# Varying a minibinder against an antibiotic biosynthesis monooxygenase

The target is an antibiotic biosynthesis monooxygenase from Alphaproteobacteria, or possibly one domain of it. The site spans helical surface, a loop and a strand near the C-terminus, along with a short stretch from earlier in the chain.

Target sequence: MTAIGIIATLRVQPGKEEAFEGVFAELAAAVNANEAGNSFYKLFRTEAAGVYKVMECYDNEAAVEAHRASEHFRSLGAKLGPCLAGAPEIEKLTGA

The starting design is an 80-residue minibinder: SRPFTPAERERADLSFFIIKTDYLLIFLANTQDGSPEVQAERRAGIADFEREFAELAAKYPGSPLMKTFRRQRAEVRRLQ

Backbone model:
């Protein structure tokens, strides 16, 4: 089974960074607690103000589908939306 | 590593598009009264979605994921 990497670039509205980081921390905790197929799920700040990268690693496609379908992703994702300044940019990567 | 089989490529293309579209929908639902810059980002995201939807629907017309695709498209259009 080939591991799947995801890098999401999220741009956050000025002044909403603290709220965004707080909601993301709840989401990351839920992923860690409930998704056996996820091995990495972390938020990173970049040098550009308000621009974040999320780095994710899954055992396989089924694990990605489980993440997408999870209640914690959909519920906490809806709380992240009001913080965003633009459409998220997503890269999907295949493990070597 | 070996090349993807046709079924593996179909799954990769479709699952990625569904993930991207879920993120687009979250953005659209929460930015309907945004600044001119945010409104431009909304229009660009919708245009990219419509182009890629048309490409994937043509490439994989019999996919069992078409119901999900059409549901997502209806939501994108509702939030325009």

Every structure and binding outcome described here comes from computation rather than experiment. Each variant makes one mutation in the current lead, the best design so far, and is compared with it. Mutated residues always belong to the binder.

## 1. Val38Glu

Val38, in the binder's second helix, grazes target Ala85. With glutamate here, the design is predicted to bind worse. No reliable pose emerges, but a charge may be poorly suited to lying beside alanine's methyl group.

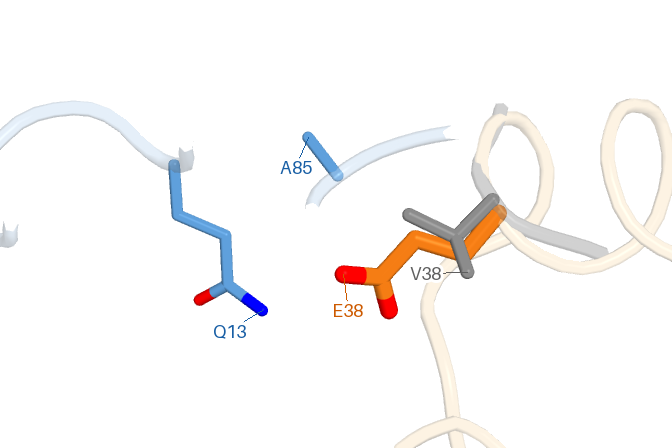
Val38Glu, with the old side chain in gray, the new one in orange, and target Gln13 and Ala85 in blue. Dashes in these pictures mark polar contacts in a single prediction; only those that persist from model to model count as bonds in the text.

## 2. Val38Tyr

The same valine, lightly touching target Ala85, becomes tyrosine. This variant is inferior by the score, and its placement is uncertain. Glutamate and tyrosine are both longer and more polar than valine, so the position may prefer a compact nonpolar group.

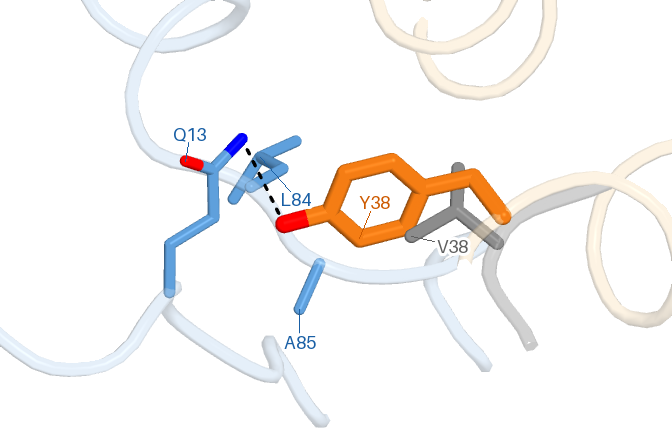
Val38Tyr beside target Gln13, Leu84 and Ala85.

## 3. Asn30Ile

Asn30, in the binder's first helix, rests against target Gly81 and Pro82. The isoleucine variant is predicted to bind worse. Its contacts are unresolved, though a branched side chain could crowd the target helix where glycine leaves the backbone exposed.

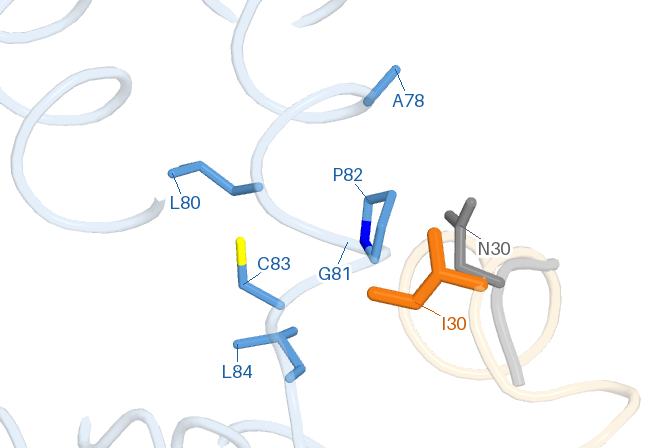
Asn30Ile laid onto the earlier design's pose, near target Ala78, Gly81 and Pro82.

## 4. Phe27Ser

Phe27, in the first helix, lies across the target loop of Leu84, Ala85, Gly86 and Ala87. Serine is inferior by the score and yields no dependable pose. Its small polar side chain probably cannot replace the ring's broad contact.

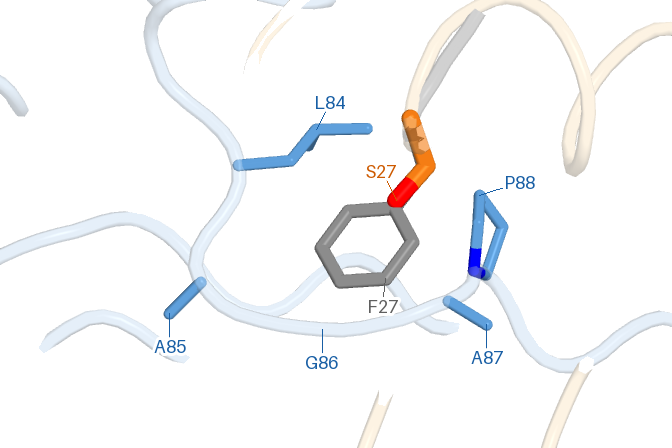
Phe27Ser laid onto the earlier design's pose, with target Leu84 through Pro88.

## 5. Asp22Glu

Asp22, in the first helix, forms a salt bridge with target Arg68. Glutamate keeps the charge and adds a methylene, and the variant is predicted to bind worse. Its geometry is uncertain, but the result suggests that reach matters here and charge alone is not enough.

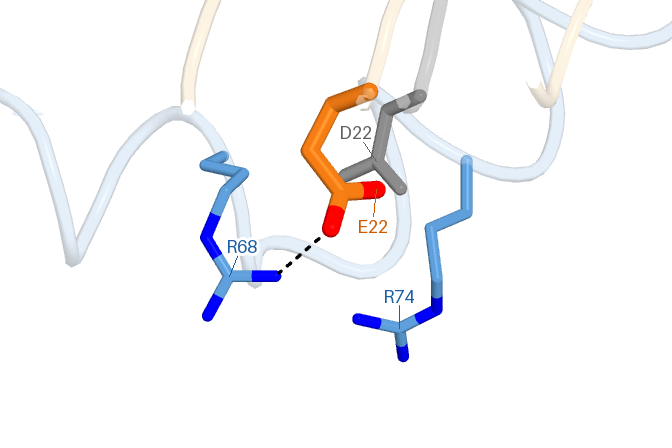
Asp22Glu with target Arg68 and Arg74.

## 6. Tyr23Leu

Tyr23 projects from the first helix toward target Leu10, Phe73, Pro88 and Ile90. The leucine variant is predicted to bind better and becomes the current lead.

Leu23 keeps the contacts with Phe73 and Pro88, while binder Ser15 trades its hydrogen bond to target Glu61 for one to Glu65. Leucine may fit this hydrophobic patch more easily because it is smaller and has no hydroxyl to bury. Touching more residues need not mean a better fit.

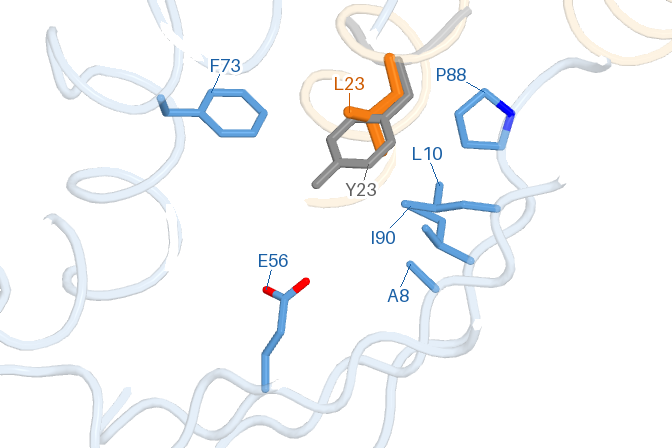
Tyr23Leu among target Leu10, Phe73, Pro88 and Ile90.

## 7. Ile26Lys

Ile26, in the first helix, sits against target Gly77. With lysine, the design is predicted to bind far worse and has no trustworthy pose. A nonpolar side chain can cover the flat surface at a helical glycine, whereas lysine probably brings a charge with no partner.

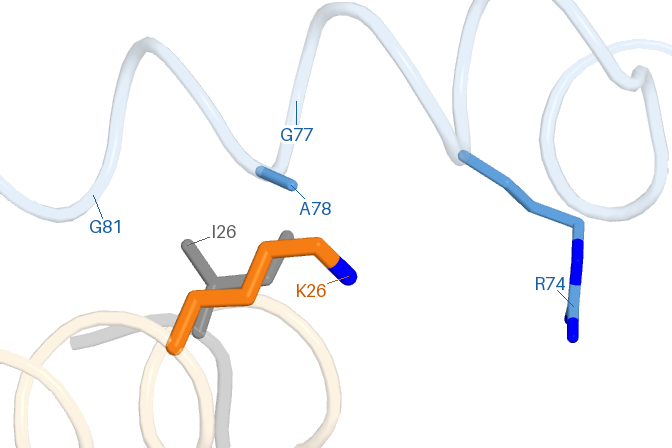
Ile26Lys near target Arg74, Gly77, Ala78 and Gly81.

## 8. Asp22Leu

Leucine replaces the aspartate that pairs with target Arg68. By the score, the result is far inferior. The new contacts are unknown, but leucine cannot form a salt bridge. Taken with Asp22Glu, this suggests a preference for a short acidic side chain.

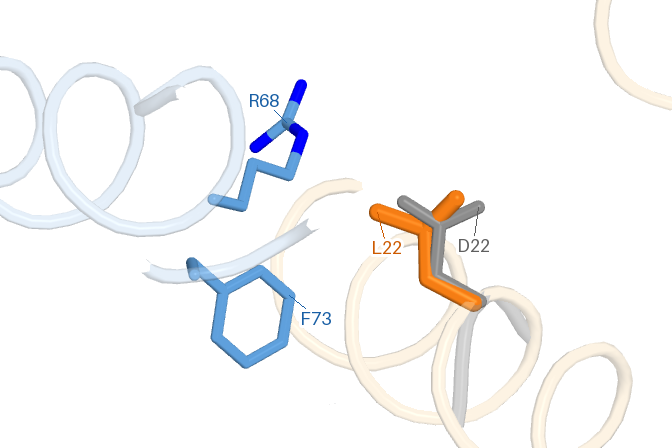
Asp22Leu with target Arg68 and Phe73.

## 9. Ser1Val

Ser1 begins the binder's N-terminal loop and has no lasting contact with the target. The valine variant is predicted to bind worse. It cannot be placed reliably, and the contacts do not explain the loss.

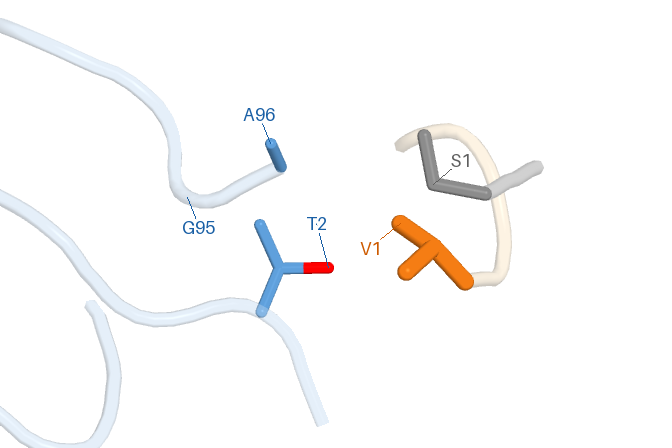
Ser1Val with target Thr2, Gly95 and Ala96.

## 10. Phe27Gln

Glutamine replaces the ring that covers target Leu84 through Ala87. This variant is far inferior by the score, with no clear binding arrangement. Glutamine has more reach than serine, so the missing feature is probably a flat nonpolar face.

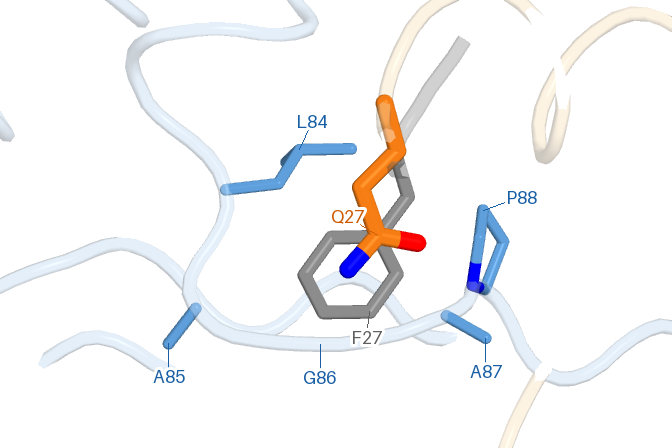
Phe27Gln beside target Leu84 through Pro88.

## 11. Ala12Phe

Ala12, in the first helix, touches target Glu61 and makes a backbone hydrogen bond to Lys92. With phenylalanine, the design is predicted to bind about as well, and the current lead keeps alanine.

The ring meets target Lys92 and Thr94. Binder Phe4 gains contact with target Thr94, and binder Arg11 with target Glu61. Meanwhile, binder Ser15 switches from target Glu65 back to Glu61, and binder Leu23 loses target Phe73. The gains and losses may simply cancel.

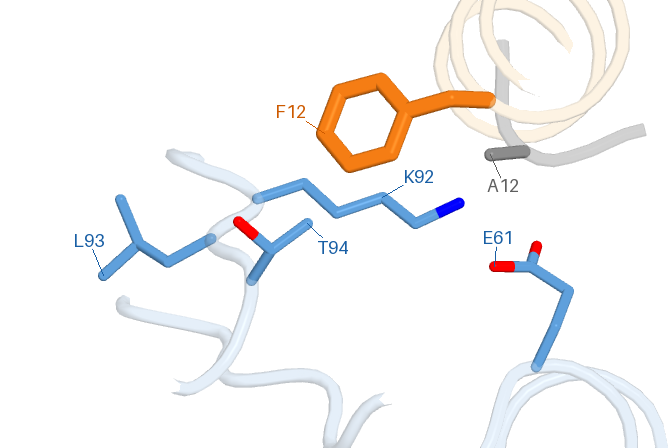
Ala12Phe with target Glu61, Lys92, Leu93 and Thr94.

## 12. Asp13Ser

Asp13, in the first helix, makes only glancing contact with target Lys92. Serine is inferior by the score and leaves the pose undetermined. Opposite charges attract without close contact, so the aspartate may contribute more than its light touch suggests.

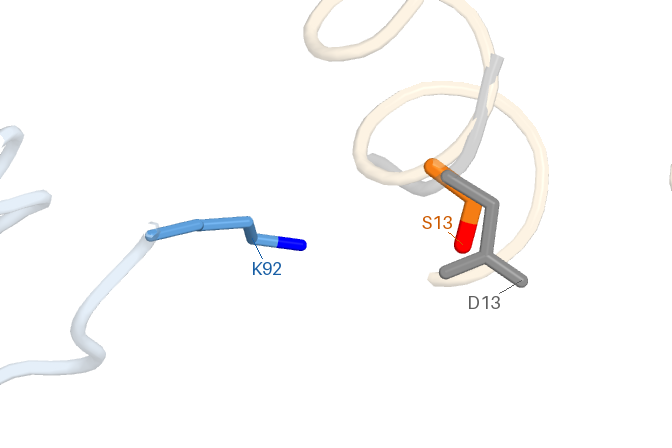
Asp13Ser near target Lys92.

## 13. Ser15Tyr

Ser15, in the first helix, lies against target Glu65 and hydrogen-bonds to it. The tyrosine variant is predicted to bind far worse. No dependable structure results, but the ring is probably too large for the space and would carry the hydroxyl well away from its former position.

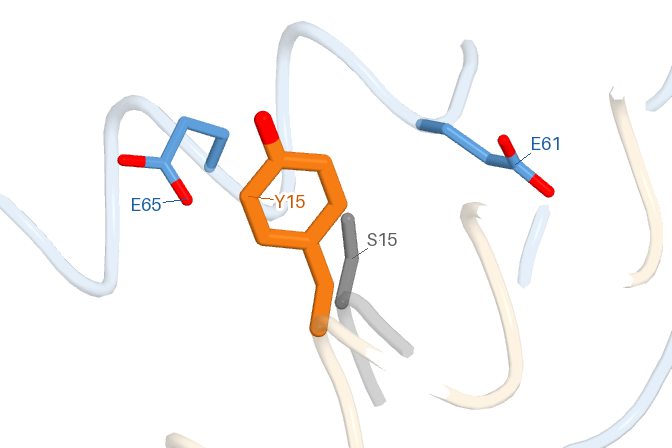
Ser15Tyr with target Glu61 and Glu65.

## 14. Ile19Asp

Ile19, in the first helix, leans on target Val64 and Arg68. Aspartate is far superior by the score, and the mutation joins Tyr23Leu in the current lead.

Asp19 still contacts Arg68 and forms a salt bridge with target Lys92, although it also approaches the like charge of target Glu61. Binder Val38 gains contact with target Gln13. The hydrogen bonds from binder Ala12 to target Lys92 and from binder Ser15 to target Glu65 disappear, as does binder Ile18's contact with Arg68. An acid placed between two basic residues appears to outweigh these costs.

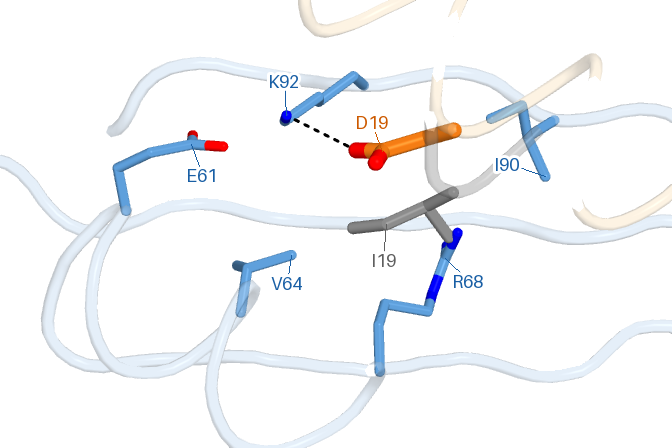
Ile19Asp among target Glu61, Val64, Arg68 and Lys92.

## 15. Phe27Met

Methionine takes the place of the phenylalanine spanning target Leu84 through Ala87. The design is predicted to bind far worse, and its pose is unresolved. Hydrophobicity alone seems insufficient, perhaps because a flexible chain cannot cover the loop as a rigid ring does.

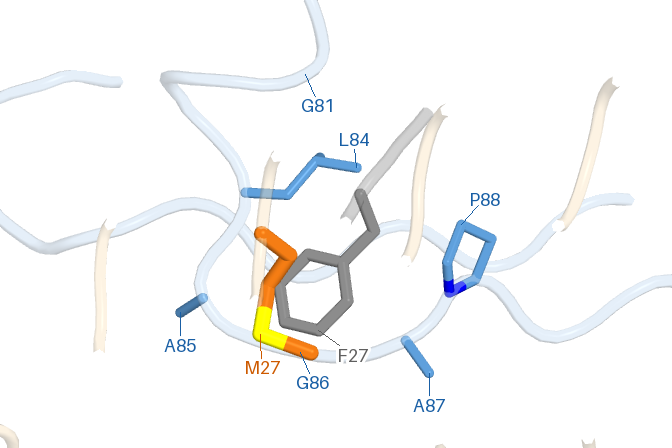
Phe27Met with target Gly81 and Leu84 through Pro88.

## 16. Asn30Gly

This mutation removes the side chain that meets target Gly81 and Pro82. The variant is predicted to bind far better and becomes the current lead.

Gly30 only brushes those two residues, while binder Ile26 regains contact with target Gly77. Glycine usually destabilizes a helix, but here it may let the binder and target helices settle closer together. That reading also fits Asn30Ile.

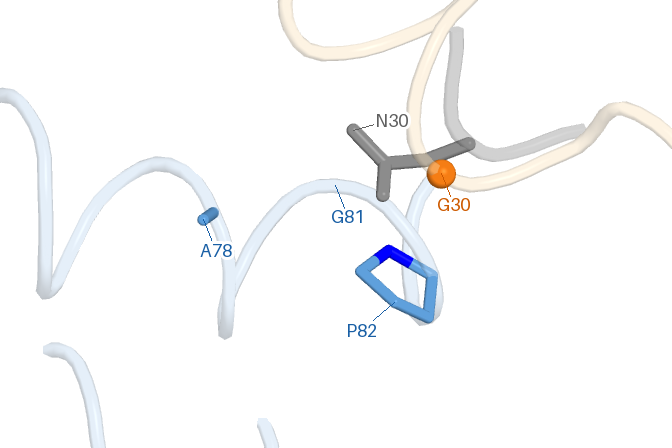
Asn30Gly near target Ala78, Gly81 and Pro82.

## 17. Gly30Ser

Serine adds a small side chain where Gly30 skims target Gly81 and Pro82. The variant is inferior by the score, so glycine stays. Ser30 presses against both residues, and binder Ile26 loses target Gly77. Even this much bulk seems to hold the helices apart.

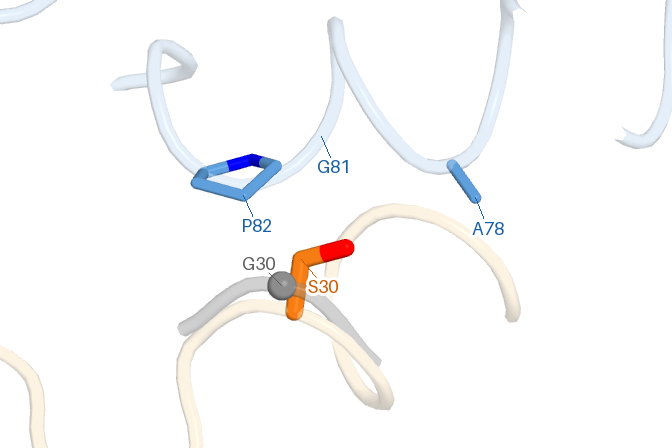
Gly30Ser near target Ala78, Gly81 and Pro82.

## 18. Phe27Asp

Aspartate replaces the ring lying along target Leu84 through Ala87. This variant is predicted to bind far worse and cannot be placed with confidence. It probably both uncovers the loop and puts a charge against a largely nonpolar surface.

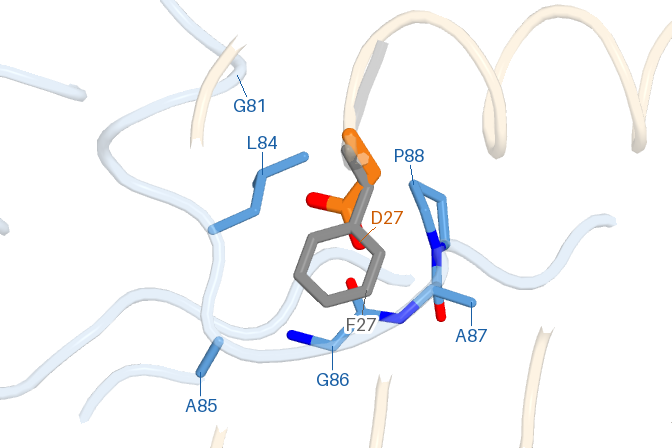
Phe27Asp laid onto the earlier design's pose, with target Gly81 and Leu84 through Pro88.

## 19. Ala12Phe

In the current lead, Ala12 no longer has a consistent target contact. Phenylalanine is about equal by the score and is not carried forward.

The ring again meets target Lys92 and Thr94, binder Phe4 reaches Thr94, and binder Asp22 regains its salt bridge with target Arg68. The contacts do not explain why these additions bring no clear benefit.

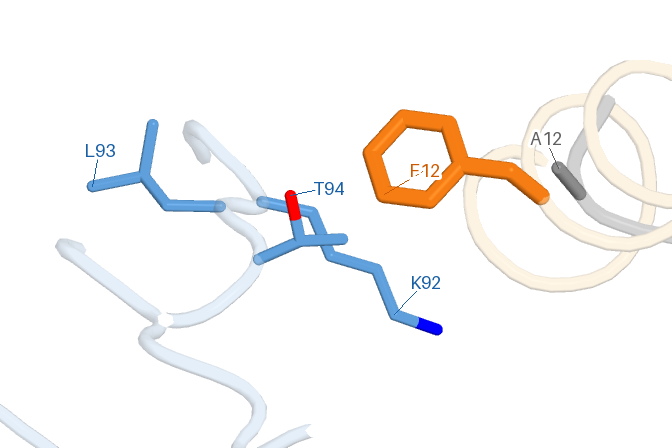
Ala12Phe with target Lys92, Leu93 and Thr94.

## The final design

The best design carries Tyr23Leu, Ile19Asp and Asn30Gly, and is predicted to bind far better than the start.

Final sequence: SRPFTPAERERADLSFFIDKTDLLLIFLAGTQDGSPEVQAERRAGIADFEREFAELAAKYPGSPLMKTFRRQRAEVRRLQ

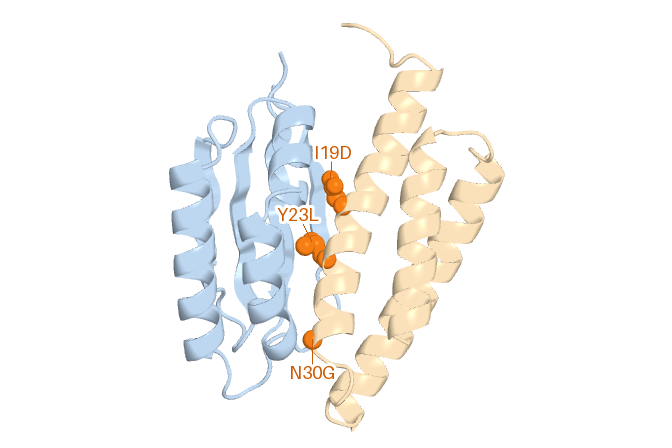
The final complex, with the target in pale blue, the binder in pale orange and the side chains that differ from the start as orange spheres.

## What this target wants from a binder

The predictions favor a first helix that carries most of the interface and matches two kinds of surface. At the charged end, they favor Asp19 between target Arg68 and Lys92, with a small Ser15 hydrogen-bonding to Lys92. Aspartate is also preferred over the replacements tried at binder positions 13 and 22, although neither makes a steady contact in the final model.

On the nonpolar surface, the predictions favor leucine at 23 against target Pro88, isoleucine at 26 against Phe73 and Gly77, and phenylalanine at 27 across the Leu84 to Ala87 loop. Glycine is preferred at 30, opposite target Gly81 and Pro82. Binder Phe16 and Lys20 also touch target Ile90, but neither is varied here. From the second helix, compact Val38 meets target Gln13, and the untested Glu41 forms a salt bridge with target Arg11.

The predictions disfavor bulk at binder positions 15 and 30, lysine at 26, longer polar residues at 38, and every tested replacement of the ring at 27. A ring at 12 adds contacts without improving predicted binding, which suggests that matching shape and charge matters more here than enlarging the interface.